Q: The target is a SnoaL-like domain-containing protein from Streptomyces: MTEHPTPLHTLYGRWLEDLWNGDPSVAAEIVSPDFVGHWPDHEVHGPDGLAAAVRETHAMFDGVSFTLAVGPLVDGDMVAGRWIGSGKSRQGTARFIGNDILRARDGLFTEYWVATVVLP

The starting nanobody, numbered sequentially along its chain: QVQLVESGGGLVQAGGSLRLSCAASRRISGRYFVAWFRQAPGKEREFVAKIHIEFGLTTYGDSVKGRFTISRDKGKNTVYLQMDSLKPEDTAVYYCAAGRGPRDSDPAEDFEYWGQGTQVTVSS

In silico complex, binder last:
């Protein structure tokens, strides 16, 4: 885990460790009420929508984790990171990778774009 | 609204194989499972197999484990059911369905879109 000397480096650390690797109920501490998350085929709205999306992902596996592989990179109000996901299931361990792009305002993420690939 | 269309059914001798296809009229959300169910005359609809579109996680009914394989082609909005080592007991109308729901529960009520069905008949 890299150090996060800026507020947005710290916020992205919470995004991965406290939210995606942790407790979906913290979503409102990390994203704004007007948050929009862009998945390839749908959108997720607000902290409640994000928490539900995280819960749904957690429910697909017998344990899932996300590890930062590249970044986070911060430029102005934008954050980017690349992660590797690992999820256990009855079929063994699923592996997947993803790129996060996030926009922030007033110390909270307001918009999110994600691209994910499930590895063979 | 998503429309699902099954194809690939037919008559086959016991021990044979068939491949069913389920084509969707538009892209199915990665949050969804696509499932196959089957119904023989006078019987309740039986879960056969499902696949999670985004994660590729699969679940099979006990009666088909090891004989049937479900797969997906995200690029063509199509899900397949490869049926090998077919038995007369596999004779049924096979339905494709799409819906969200828990990984470990397969009630038909969790599936909101359904195809019209394709007949599979396995002769002895």

A: Every structure and binding effect here comes from computation rather than measurement.

Q: The binder's G30, in CDR1, makes a backbone hydrogen bond to the target's D41. Is binding gained or reduced with G to S at position 30?

A: Reduced, by prediction. The mutant has no reliable pose, so the cause is unclear, though glycine may allow a loop shape that serine resists here.

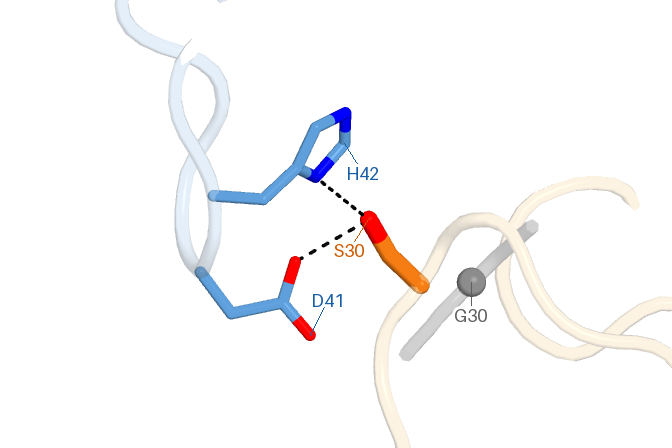
G to S at position 30 near D41 and H42, with the old side chain gray, the new one orange and target residues blue. These views use one predicted model apiece and draw its polar contacts as dashes; the discussion ignores those that don't recur across predictions.

Q: The binder's G101, in CDR3, grazes the target's M60. Rate G to S at position 101 as positive, negative, or null for affinity.

A: Negative, the model suggests. No dependable pose emerges, and glycine's flexibility may matter more than its faint contact.

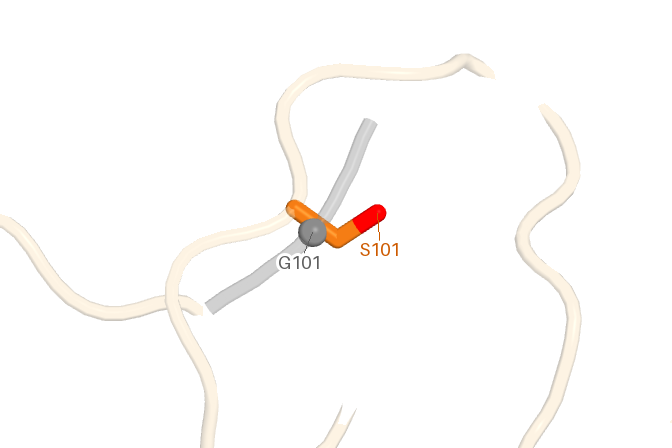
G to S at position 101, with no target residue near enough to draw.

Q: The binder's S29 brushes the target's D41 and H42, and G56 in CDR2 brushes Q91. Would S to D at position 29 with G to P at position 56 compromise the hold?

A: Yes, severely, in the prediction. The pose is uncertain, and neither replacement can be blamed individually.

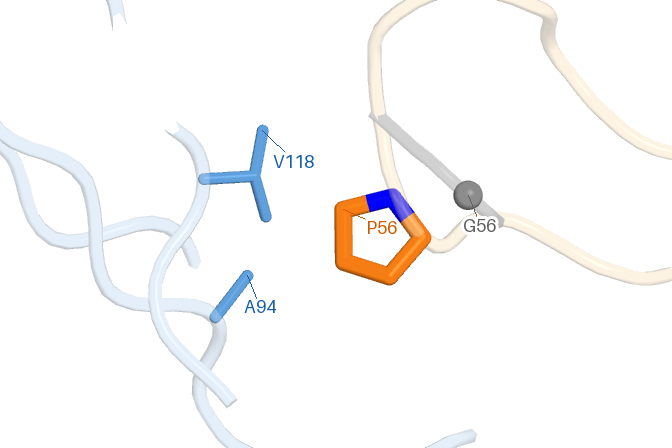
G to P at position 56, laid onto the earlier pose, near A94 and V118.

Q: In which direction does S to H at position 29, at that same light contact, push binding?

A: Sharply downward, as computed, with no trustworthy pose. A ring may be too bulky beside the target's D41 and H42.

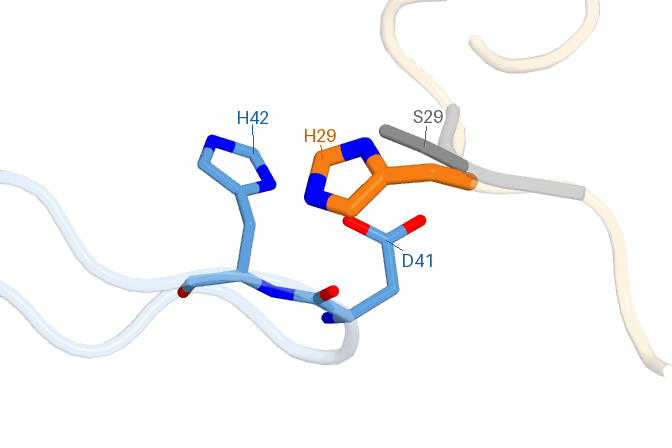
S to H at position 29, laid onto the earlier pose, near D41 and H42.

Q: The binder's R27 rests against the target's D41, and F55 against M60, F61 and F96. Briefly: R to Y at position 27 plus F to Y at position 55, and binding?

A: Predicted binding is badly impaired, and the pose is unresolved. A hydroxyl might suit that greasy patch poorly, but losing the positive charge near D41 could also be responsible.

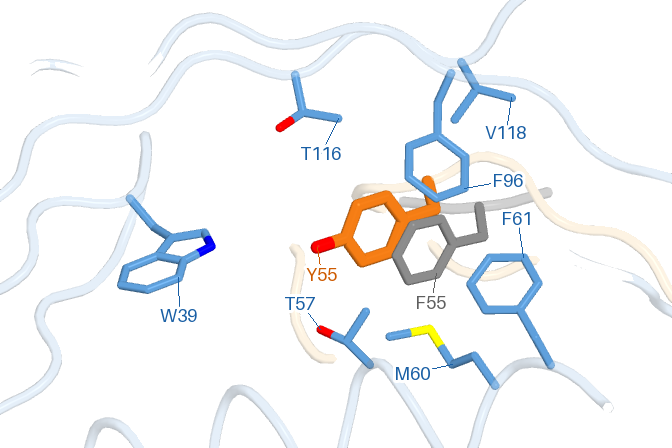
F to Y at position 55, with target residues including M60, F61 and F96.

Q: The binder's R103, in CDR3, forms a salt bridge with the target's D62, hydrogen-bonds to M60's backbone and lies against M60 and F61, near the like-charged R90. Will R to Y at position 103 let the binder engage more strongly?

A: No, far less strongly in the model, which finds no convincing pose. Tyrosine can pack, but it lacks the charge to pair with D62, a plausible cause.

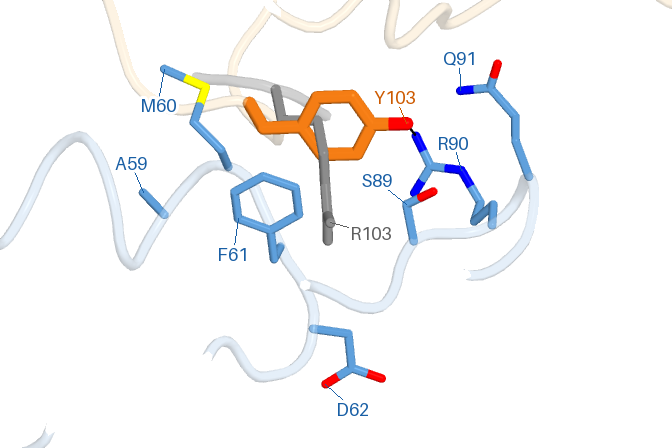
R to Y at position 103, with target residues including M60, F61, D62 and R90.

Q: The binder's E54 skims the target's T116 and V118. Is binding gained or reduced with E to M at position 54 plus R to G at position 103, the D62 partner?

A: Greatly reduced, by prediction, without a reliable pose. Losing arginine is the natural suspect, although methionine's share is unknown.

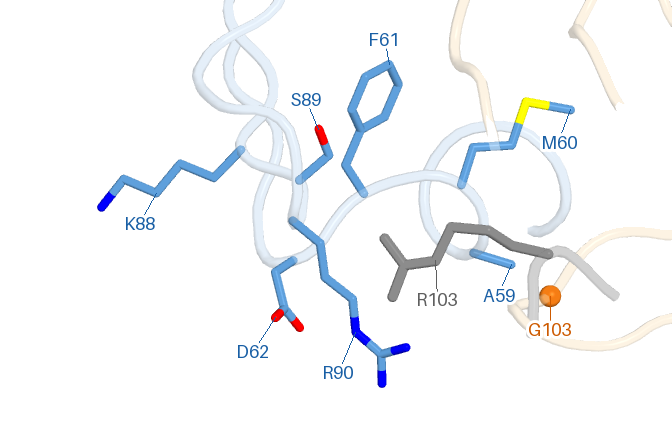
R to G at position 103, with target residues including M60, D62 and R90.

Q: The binder's R31 lies against the target's H42 and E56, forming a salt bridge with the latter. Rate R to Y at position 31 for affinity.

A: Strongly negative, as modelled, and the pose is uncertain. A rigid, neutral ring may fit poorly where a flexible, positive chain lay near the acidic D41 and E56.

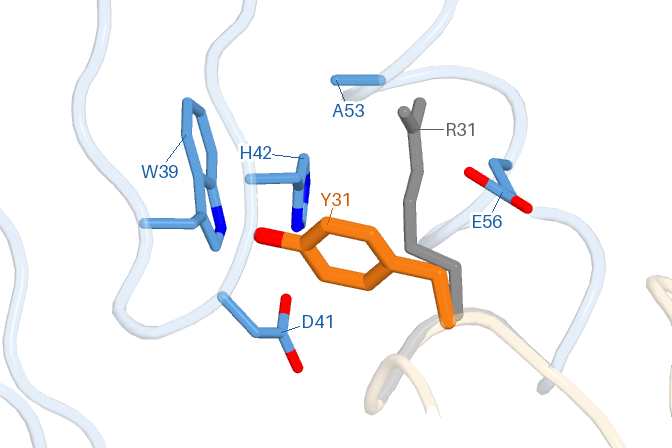
R to Y at position 31, laid onto the earlier pose, with target residues including D41, H42 and E56.

Q: Still on the starting binder, S29 and G56 touch the target lightly, and G30's backbone bonds to its D41. Would S to D at position 29, G to S at position 30 and G to P at position 56 together compromise the hold?

A: Unlikely; the predicted hold tightens greatly, and this becomes the working design. S30 keeps the backbone bond and adds a hydrogen bond to D41, while P56 packs against the target's A94 and may stiffen CDR2.

There are costs: D29 sits near the like-charged D41, and the binder loses R31's salt bridge, H52's packing on M60 and a T58 hydrogen bond to Q91. Since S30 alone and the other pair both fared worse, the benefit appears to depend on the combination.

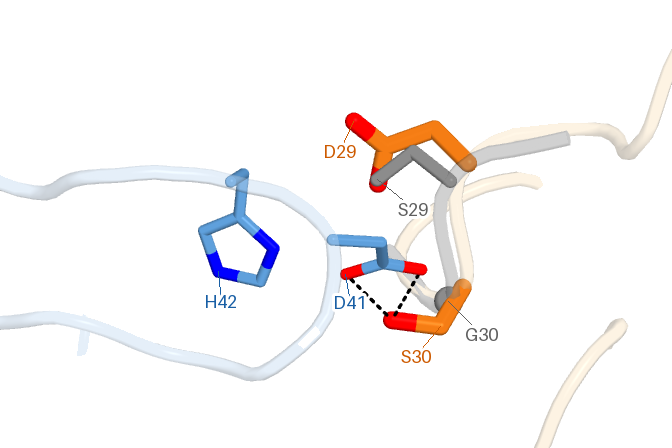
G to S at position 30 and S to D at position 29, near D41 and H42.

Q: Now the binder's D29 neighbors the target's D41, P56 meets A94, and R103 pairs with D62. In which direction do D to S at position 29, P to G at position 56 and R to P at position 103 push binding?

A: Steeply downward, by computation. S29 and G56 make only glancing contact, and P103 rests on the target's A59 and M60. R31's salt bridge and H52's packing return, and L57 gains contact with F61, but the bridge to D62 goes, as does the one from the binder's D104 to the target's R90. Those losses may contribute, as may breaking up the earlier combination.

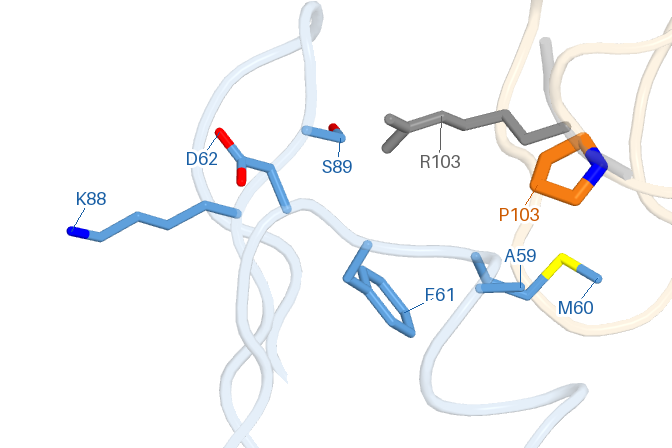
R to P at position 103, with target residues including A59, M60 and D62.

Q: The binder's L57 lies against the target's M60, while D106 has no steady contact. Briefly: L to I at position 57 plus D to L at position 106, and binding?

A: Predicted binding improves, and both replacements join the working design. I57 packs against the target's F61 instead, perhaps fitting better by branching nearer the backbone. L106 makes no lasting contact, and the credit can't be divided.

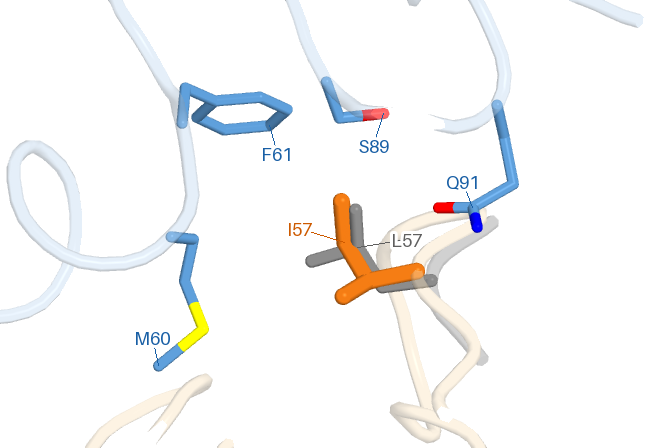
L to I at position 57, near M60, F61, S89 and Q91.

Q: The binder's E54 grazes the target's T116 and V118, I57 meets F61, and R103 holds M60 and D62. Will E to L at position 54, I to L at position 57 and R to P at position 103 strengthen engagement?

A: No, it is predicted to weaken. L54 packs against V118, L57 against M60 and F61, and P103 against M60. The added nonpolar contact apparently cannot make up for arginine's salt bridge and hydrogen bond, though no replacement is isolated.

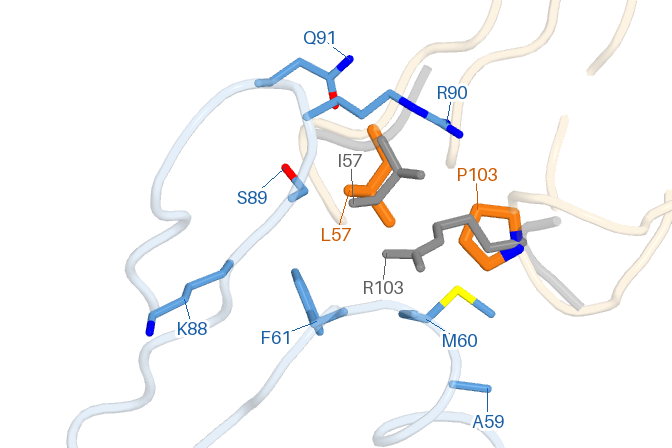
R to P at position 103 and I to L at position 57, with target residues including M60 and F61.

Q: The binder's F33 touches the target's M60, I57 touches F61, and T58 again bonds to Q91 through both backbone and side chain. Is binding gained or reduced with F to M at position 33, I to L at position 57 and T to F at position 58?

A: Much reduced, in the model. M33 has no steady contact, and F58 keeps the backbone bond but trades the other for packing on Q91. L57 reaches M60 and F61, and D29 now touches the target's H42. Losing the ring at 33 or the hydroxyl at 58 could outweigh those additions.

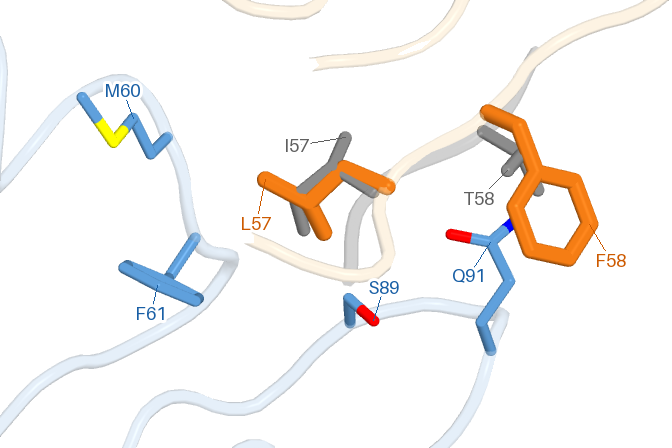
I to L at position 57 and T to F at position 58, near M60, F61, S89 and Q91.

Q: The binder's P107, in CDR3, has no steady target contact. Rate P to A at position 107 for affinity.

A: Positive, by prediction, so the working design takes it. A107 also stays off the target, and contacts don't explain the gain. Removing proline may let the loop settle more comfortably.

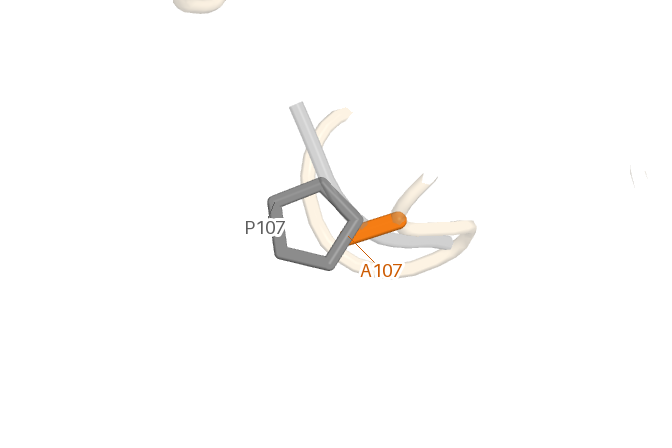
P to A at position 107, with no target residue near enough to draw.

Q: With the binder's I57 on the target's F61, and R103 on M60 and D62, would I to L at position 57 plus R to G at position 103 compromise the hold?

A: Yes, heavily, as computed. L57 touches M60 and F61, and G103 makes a backbone-to-backbone hydrogen bond with the target's A59. However, the D62 salt bridge disappears and the binder's F33 leaves M60. The missing arginine is again a likely contributor.

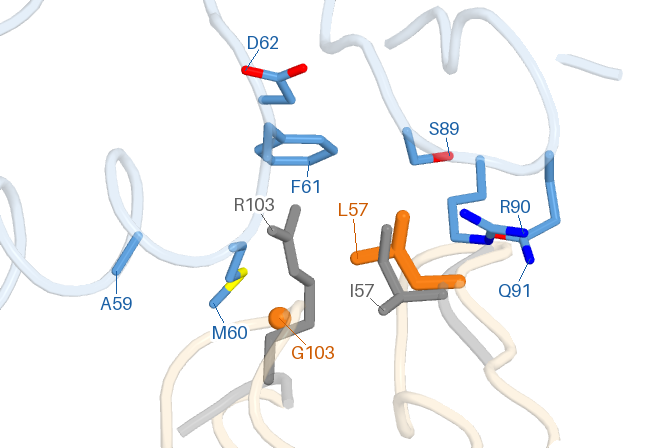
R to G at position 103 and I to L at position 57, with target residues including A59, M60, F61 and D62.

Q: Which design comes out best, and what does this target want?

A: The working design, with D29, S30, P56, I57, L106 and A107, has a confident modelled interface and is predicted to bind far better than the start: QVQLVESGGGLVQAGGSLRLSCAASRRIDSRYFVAWFRQAPGKEREFVAKIHIEFPITTYGDSVKGRFTISRDKGKNTVYLQMDSLKPEDTAVYYCAAGRGPRDSLAAEDFEYWGQGTQVTVSS

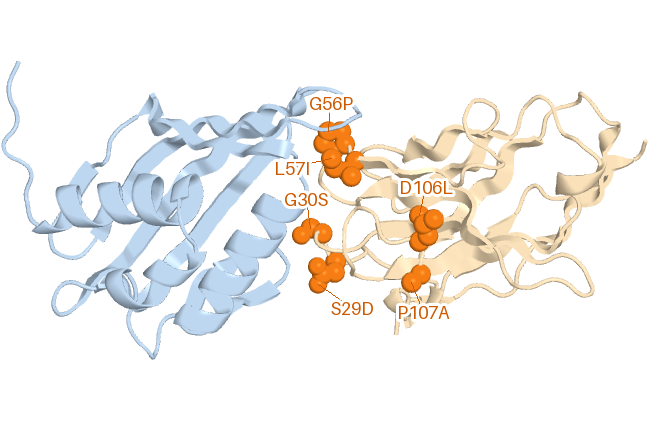
The final complex, target pale blue and binder pale orange, with changed side chains as orange spheres.

The predictions favor nonpolar binder side chains over the target's hydrophobic patch: F33 on M60, F55 on M60, F61, F96 and V118, P56 on A94, and I57 on F61. Around that patch they favor hydroxyls and matched charges, with the binder's S30 bonding to D41, T58 to Q91, and R100, R103 and D104 pairing with E56, D62 and R90 respectively. The binder's R31 lies against H42, even without its salt bridge.

They also favor keeping D29, S30 and P56 together, and alanine at 107. They argue against histidine at 29, tyrosine at 31, serine at 101 and, most consistently, giving up R103: every mutant lacking it fares worse, even when it gains packing elsewhere.